Client: My target is a MIP18 family-like domain-containing protein from the Parcubacteria group: MKMKDDIIKALQSVDDPELGIDIYTLGLIYDVQVSEAGDVYVKMTHTTPLCPFGNEITKKVKEAIYQYTRPKSLKIEIVFDPPWKPPKKLREMLGV

The starting minibinder, 93 residues long, is: SEEHDAAYDSLSNEEAVELLKAELALAEELAEESGAGAPKALRIILRLLRMLFREIRRFLRKRGPRASRRTRRQVRRIYRRARRLYRRVRRAQ

Predicted complex (target, then binder):
């Protein structure tokens, strides 16, 4: 429970370098699961399937999660279904 | 960082085309909703379209030789629509 909150904080520290907004606010995180044993699973997407920064963002996510929480294991799954859409909060921030 | 490449490589050409369509549709939707008072939205739309152009070029380079003529035609149509939208949004900026 506290570990999941720290994982979310870690995700909020990682920006999309093209858009300049953190990946959590962008709505790129679809699921976060933490087992009692400390196994962490993150399901996430990118704004585009061929995002040229996709590997860099994934690397920064791994680094941030390890820095904030020290998980027993970490699995990151990249998915493109559903396709990314900006969440309502982000659309409000942009005035659309 | 192998996770991103593995996920993309697992997509069929049809699935990848559907994502390109969805990306264009999103940019079109945001452009329709943007008014004179949404300059941040216009900047984001232009950045999304520039990324879409790079993705289309990469699709044609990497998948194009194995893709059907119909699939390549669909992707070129997406590109033309994206270019028209880009020019329109840029003029509104």
């Amino acid at each position: 429970m506290k570990m999941k909150d720290d994982i979310i904080k870690a995700l909020q520290s990682v920006d999309d370098p093209e858009l300049g907004i953190d990946i959590y606010t962008l709505g790129l995180i679809y699921d976060v699961q933490v087992s009692e044993a400390g196994d962490v699973y993150v399901k996430m997407t990118h704004t585009t399937p061929l995002c040229p920064f996709g590997n860099e963002i994934t690397k920064k996510v791994k680094e941030a999660i390890y820095q904030y929480t020290r998980p027993k294991s970490l699995k990151i799954e990249i998915v493109f279904d559903p396709p990314w859409k900006p969440p309502k909060k982000l659309r409000e921030m942009l005035g659309v | 960082s192998e996770e991103h490449d593995a996920a993309y490589d697992s997509l069929s050409n049809e699935e990848a085309v559907e994502l390109l369509k969805a990306e264009l549709a999103l940019a079109e939707e945001l452009a329709e909703e943007s008014g004179a008072g949404a300059p941040k939205a216009l900047r984001i739309i232009l950045r999304l379209l520039r990324m879409l152009f790079r993705e289309i070029r990469r699709f044609l380079r990497k998948r194009g030789p194995r893709a059907s003529r119909r699939t390549r035609r669909q992707v070129r149509r997406i590109y033309r629509r994206a270019r028209r939208l880009y020019r329109r949004v840029r003029r509104a900026q």

Where do they meet?

Consultant: Three binder helices surround the target loop from His46 to Pro52. The first also reaches target Ile78 and Phe80, the second Trp84, Pro86 and Arg91, and the third Glu18, Leu19 and Leu94. All structures and binding outcomes here are computed, not measured.

Client: How do you rate A7L as a mutation to the binder?

Consultant: Most likely harmful, by prediction. Binder Ala7, in the first helix, rests against target Ile78 and Phe80. With leucine there is no reliable pose, perhaps because the larger side chain lacks room.

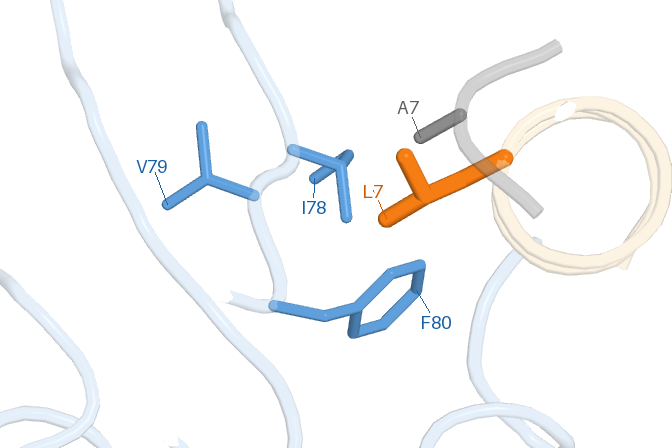
A7L laid onto the earlier pose, with the old side chain gray, the new one orange, and target Ile78, Val79 and Phe80 blue. Only one of the repeated predictions is pictured each time, with dashes for its possible hydrogen bonds; a bond that most other predictions lack is treated as absent in the text.

Client: What happens to binding with E55D?

Consultant: It is predicted to deteriorate. Binder Glu55, in the third helix, hydrogen-bonds to target Thr48 and lies against Leu50. Aspartate keeps the charge but may be too short to reach them, and the variant cannot be placed confidently.

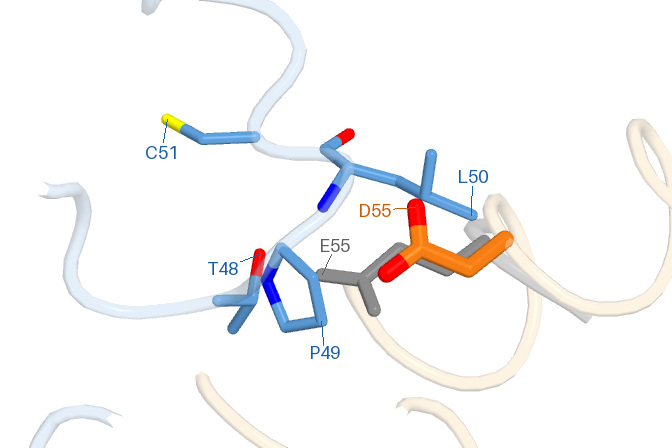
E55D beside target Thr48, Pro49, Leu50 and Cys51.

Client: Is binding preserved, improved or reduced following L11K?

Consultant: Reduced, in the model. Binder Leu11, in the loop after the first helix, touches target Phe80. Lysine leaves the pose uncertain, plausibly because a charge suits that nonpolar surface poorly.

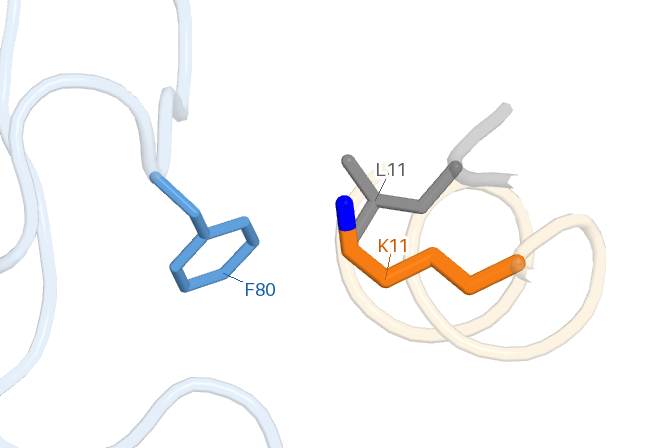
L11K beside target Phe80.

Client: Does E55Y weaken binding?

Consultant: Yes, it is predicted to. Tyrosine replaces the flexible acid beside target Thr48 and Leu50 with a bulky ring, which may fit badly. No dependable pose emerges.

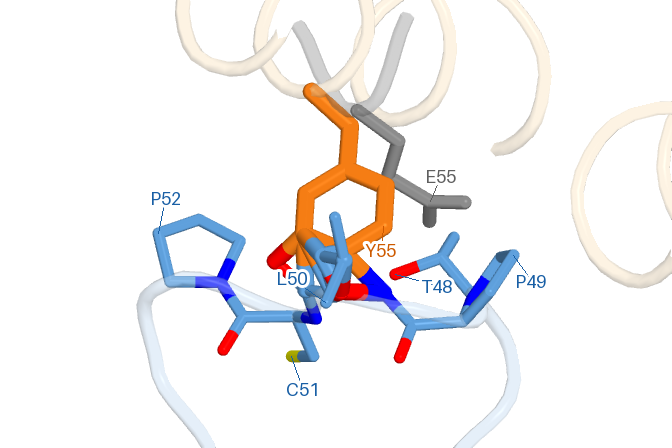
E55Y with the target loop from Thr48 to Pro52.

Client: Any binding penalty from E55R?

Consultant: Yes, a computed penalty. Arginine reverses the charge and cannot accept a hydrogen bond from target Thr48 as glutamate can, though the pose is too uncertain to confirm that cause. The start remains the running best.

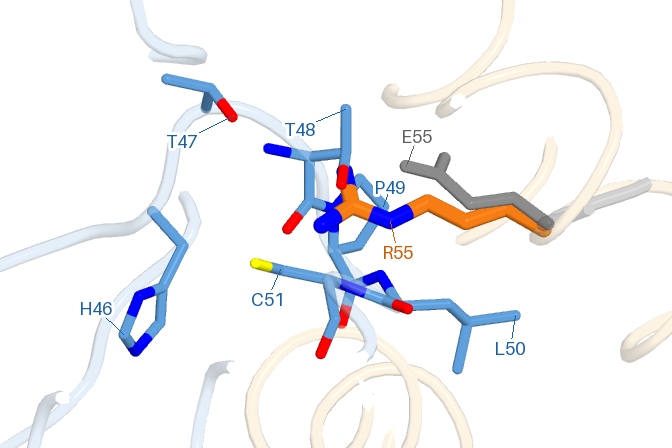
E55R laid onto the earlier pose, with target His46 through Cys51.

Client: How would you rate S1G?

Consultant: Most likely neutral, by prediction. Binder Ser1 touches target Asn55, while glycine makes no lasting contact. That terminal contact seems dispensable, and the mutation is not kept.

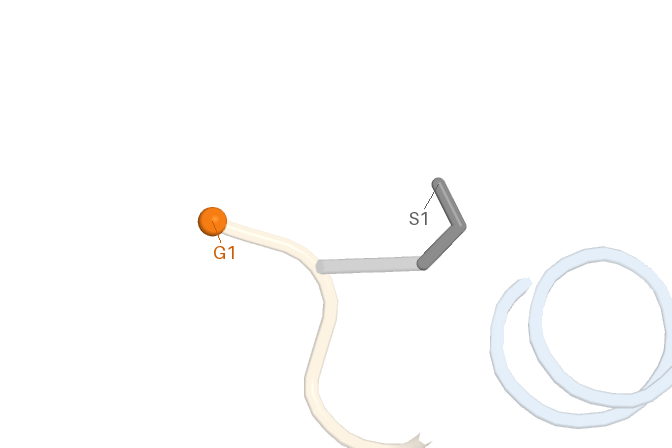
S1G, with the old binder laid onto the new pose and no target residue close enough to draw.

Client: What happens when the binder carries L19Y?

Consultant: Predicted binding improves greatly, making this the running best. Binder Leu19, in the second helix, touches target Pro49, Phe80 and Pro83; tyrosine settles against Pro49 and Leu50. Aromatic rings often stack well on proline, which may help here.

Binder His4 and Leu11 also gain packing against target Pro49, and binder Glu23 gains a hydrogen bond to target Thr48. A salt bridge to target Lys62 and some contact with Ile78 and Phe80 are lost, so a closer hold on the central loop appears to matter more.

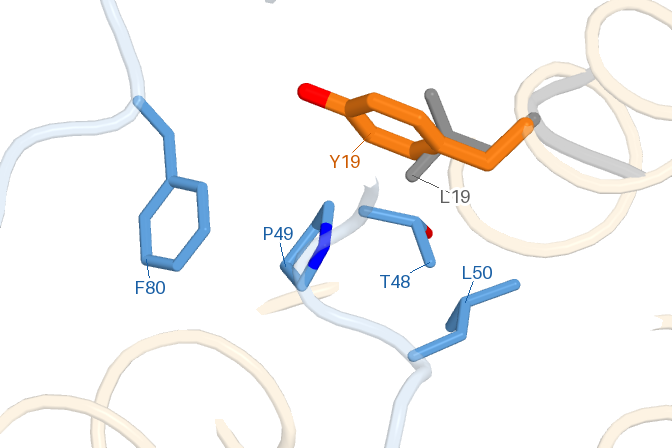
L19Y, with the old binder laid onto the new pose, beside target Thr48, Pro49, Leu50 and Phe80.

Client: Is binding preserved, improved or reduced with L20V and E23D together?

Consultant: Sharply reduced in the prediction, with no trustworthy pose. In the second helix, binder Leu20 touches target Leu50, and binder Glu23 hydrogen-bonds to target Thr48. Both replacements keep the chemistry but shorten the reach, and either could be responsible.

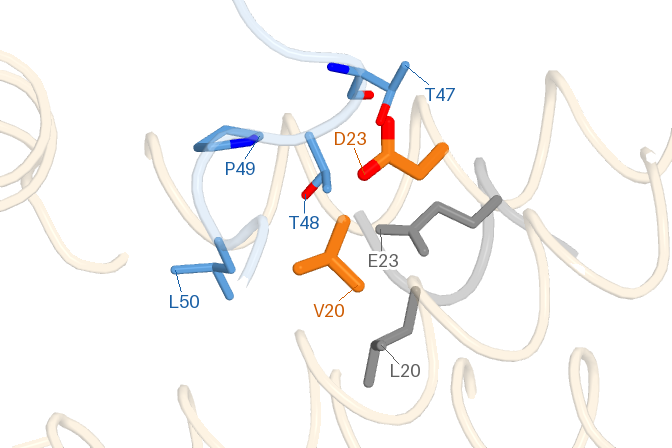
E23D and L20V with target Thr47 through Leu50.

Client: Does R58P weaken binding?

Consultant: Yes, severely, the model suggests. Binder Arg58 only grazes target Leu50, Cys51 and Pro52, yet the variant has no convincing pose. Proline lacks the backbone hydrogen a helix needs, so it probably distorts the third helix.

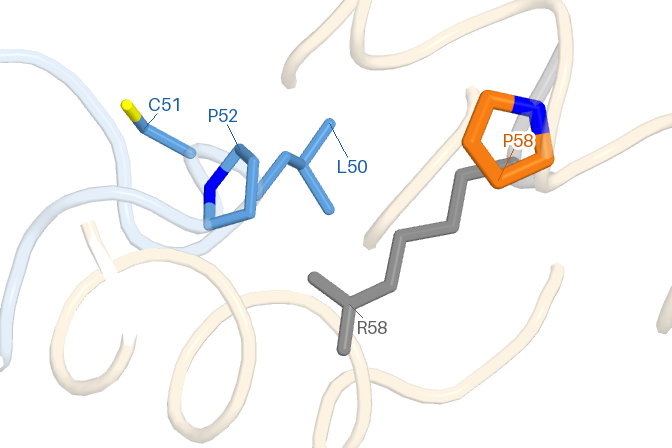
R58P laid onto the earlier pose, near target Leu50, Cys51 and Pro52.

Client: Any penalty from S1P with L20E?

Consultant: Yes, a large predicted one, and the pose becomes unreliable. Binder Ser1 has a backbone hydrogen bond to target Asn55, and binder Leu20 covers target Leu50. Putting a charge against that leucine is a plausible cause, but the pair does not isolate it.

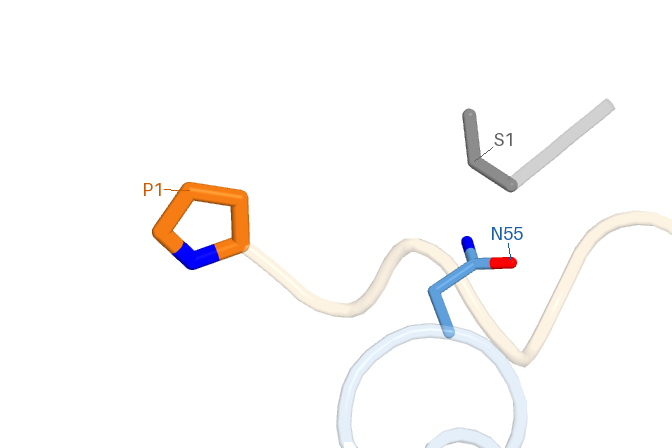
S1P laid onto the earlier pose, beside target Asn55.

Client: What is your rating of E55N?

Consultant: Very harmful, by prediction. In the running best, binder Glu55 lies against target Leu50 without its earlier hydrogen bond to Thr48. The shorter, neutral asparagine yields no credible pose; that modest contact hardly explains so large a drop.

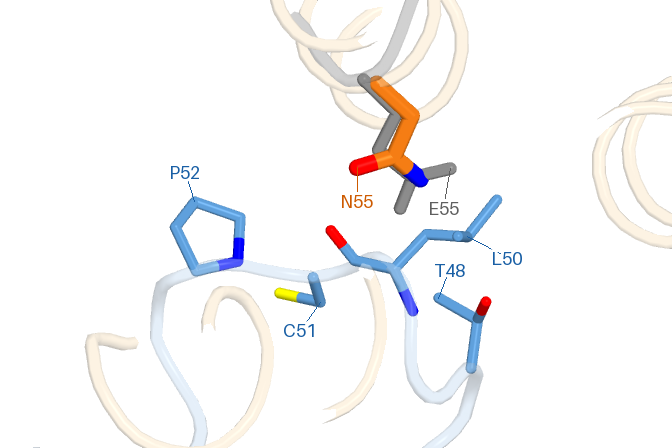
E55N laid onto the earlier pose, with target Thr48, Leu50, Cys51 and Pro52.

Client: What does S34A do to binding?

Consultant: Modelled binding improves, and this variant becomes the running best. Serine and alanine alike only brush target Val96 from the second helix. Elsewhere, binder Ala41 gains contact with target Leu94, while binder Ser1 loses packing against target Asn55. Alanine favors helices and may steady this part of the binder.

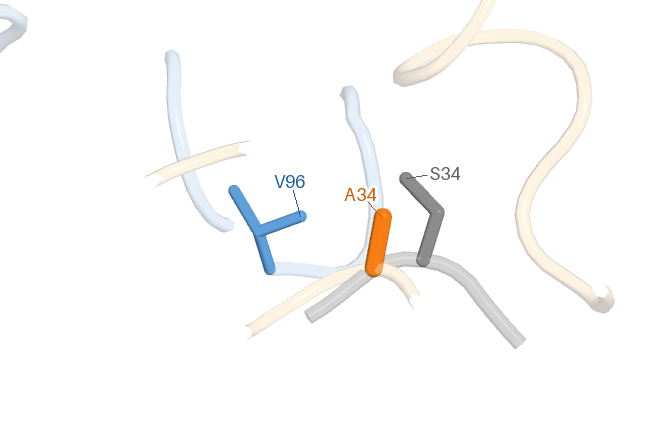
S34A near target Val96.

Client: Is binding preserved, improved or reduced after I44L?

Consultant: Preserved, in the model. Binder Ile44, in the third helix, touches target Ile21 and Leu94; leucine touches target Leu19 instead, and binder Ser1 gains contact with target Asn55. It looks like an even trade between similar nonpolar side chains, so Ile44 stays.

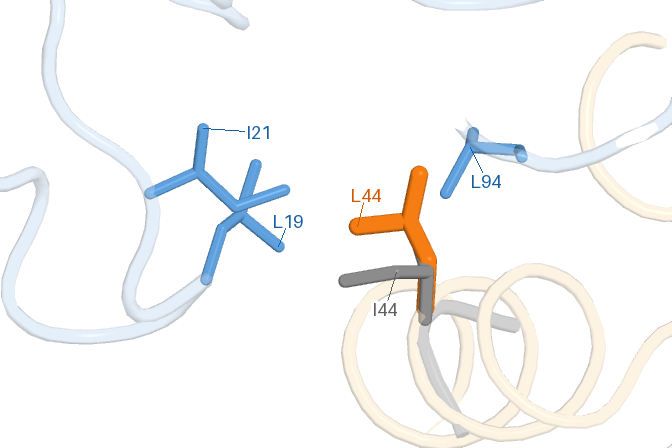
I44L among target Leu19, Ile21 and Leu94.

Client: Does Y19V combined with E55N weaken binding?

Consultant: No, predicted binding looks unaffected. Valine keeps tyrosine's contacts with target Pro49 and Leu50, and asparagine keeps glutamate's with Leu50, although binder Leu11 leaves target Pro49 and binder Arg54 leaves target Phe53. Since E55N alone fares badly before S34A is added, its effect apparently depends on the surrounding sequence. The contacts don't explain how. Neither mutation is kept.

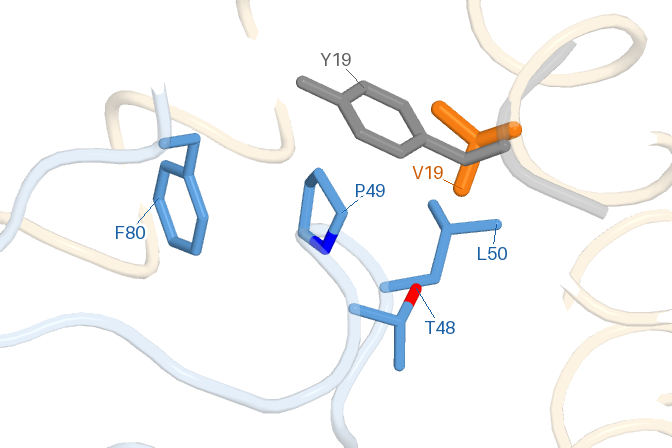
Y19V beside target Thr48, Pro49, Leu50 and Phe80.

Client: Any penalty from H4Q with I44F?

Consultant: None; the prediction is a gain, and both join the running best. Binder His4 only skims target Asn55, whereas glutamine hydrogen-bonds to target His46 and the Pro49 backbone and touches Gly54.

Binder Phe44 keeps isoleucine's contacts with target Ile21 and Leu94 and adds target Leu19, Leu26 and Leu90, apparently filling that hydrophobic patch more fully. Binder Ala41 also gains a backbone hydrogen bond to target Leu94. Either mutation could supply the benefit.

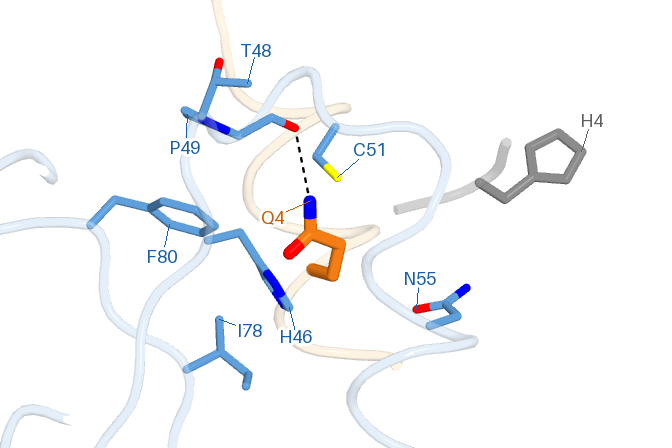
H4Q, with the old binder laid onto the new pose, near target His46, Pro49 and Asn55.

Client: How does E55L rate?

Consultant: Very harmful, by prediction. Binder Glu55 touches target Leu50, but leucine finds no stable partner and the pose shifts. Binder Gln4, Ala7 and Leu11 pick up contacts around target Pro52 and Phe53, while contacts with Asn55, Thr58 and Ile78 are lost. A nonpolar neighbor evidently does not guarantee that a nonpolar replacement will fit.

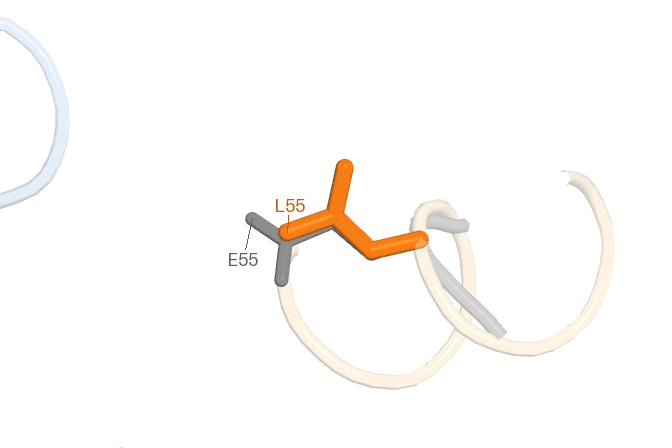
E55L, with the old binder laid onto the new pose and no target residue close enough to draw.

Client: What happens with E3A and Q4R?

Consultant: Binding is expected to stay level. Alanine gives up binder Glu3's contact with target Ile78, and arginine trades glutamine's hydrogen bonds for a faint touch on target Asn55. Binder Ser1 loses its contacts too. This hints that Phe44 matters more than Gln4, without proving it. The running best is unchanged.

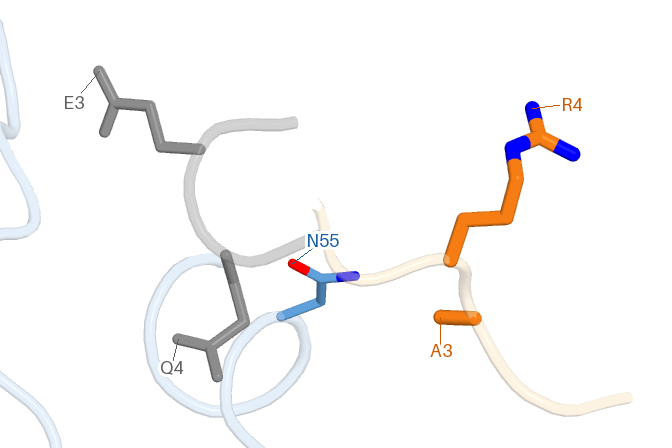
Q4R and E3A, with the old binder laid onto the new pose, near target Asn55.

Client: Is binding preserved, improved or reduced with E33W and R47A?

Consultant: Preserved, as computed. Tryptophan loses binder Glu33's salt bridge to target Arg91 but still touches Val96. Alanine loses binder Arg47's hydrogen bond to the target Glu18 backbone but rests against Glu18 and Leu19. New contacts from binder Leu30 to target Val96, and binder Met51 to target Leu19, may offset these losses and others at target Leu94. The pair is not carried forward.

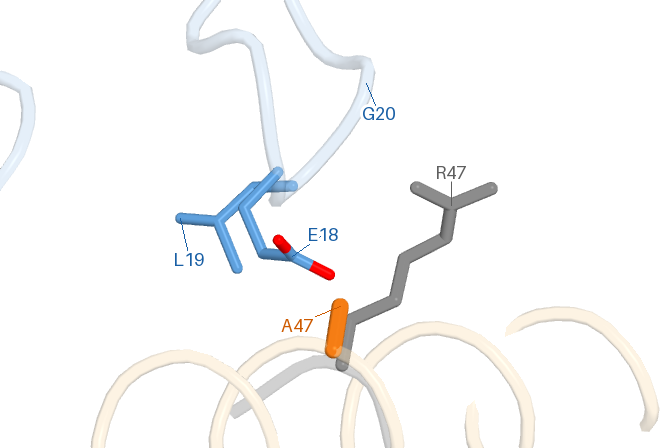
R47A beside target Glu18, Leu19 and Gly20.

Client: Does A7G weaken binding?

Consultant: No, modelled binding looks unaffected. Glycine drops alanine's contact with target Phe80, and binder Ser1 and Glu3 lose contacts too. This position seems to tolerate losing a methyl group better than gaining leucine's bulk. Ala7 stays.

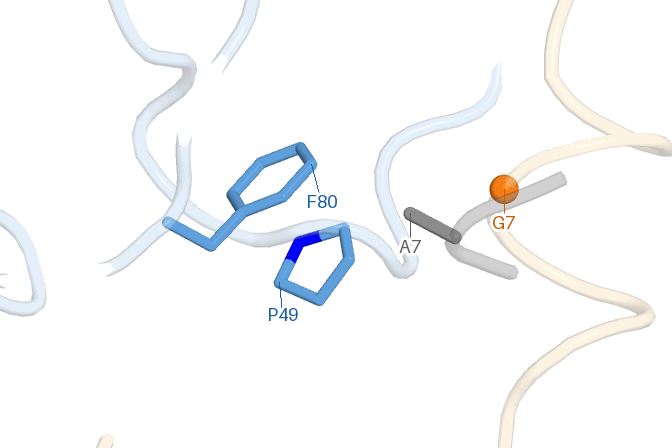
A7G near target Pro49 and Phe80.

Client: Which design ranks best overall?

Consultant: The variant carrying H4Q, L19Y, S34A and I44F, which has a confidently modelled interface and is predicted to bind far better than the start: SEEQDAAYDSLSNEEAVEYLKAELALAEELAEEAGAGAPKALRFILRLLRMLFREIRRFLRKRGPRASRRTRRQVRRIYRRARRLYRRVRRAQ

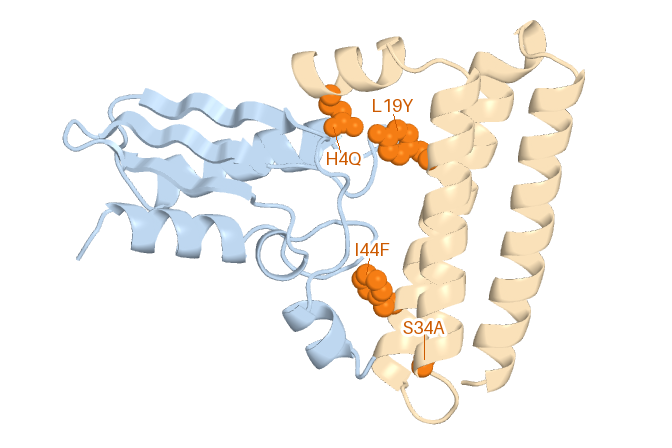
The final complex, with the target pale blue, the binder pale orange, and side chains that differ from the start as orange spheres.

Client: So what does this target want from a binder?

Consultant: The predictions favor close nonpolar cover of target Pro49 and Leu50, supplied by binder Tyr8, Leu11, Tyr19 and Leu20, with binder Glu23 hydrogen-bonding to target Thr48. Tyrosine far outranks leucine at binder position 19, although valine serves in one combination. They also favor alanine at binder position 34 and, as a pair, Gln4 with Phe44, whose ring covers the hydrophobic patch around target Ile21 and Leu94.

The binder's first few residues and its charged Glu33 and Arg47 look more negotiable. Keep binder Glu55, since every lone replacement tried lowers predicted binding. In the binder, avoid bulk at position 7, lysine at 11, proline at 58, and combinations that shorten positions 20 and 23 or put a charge at 20.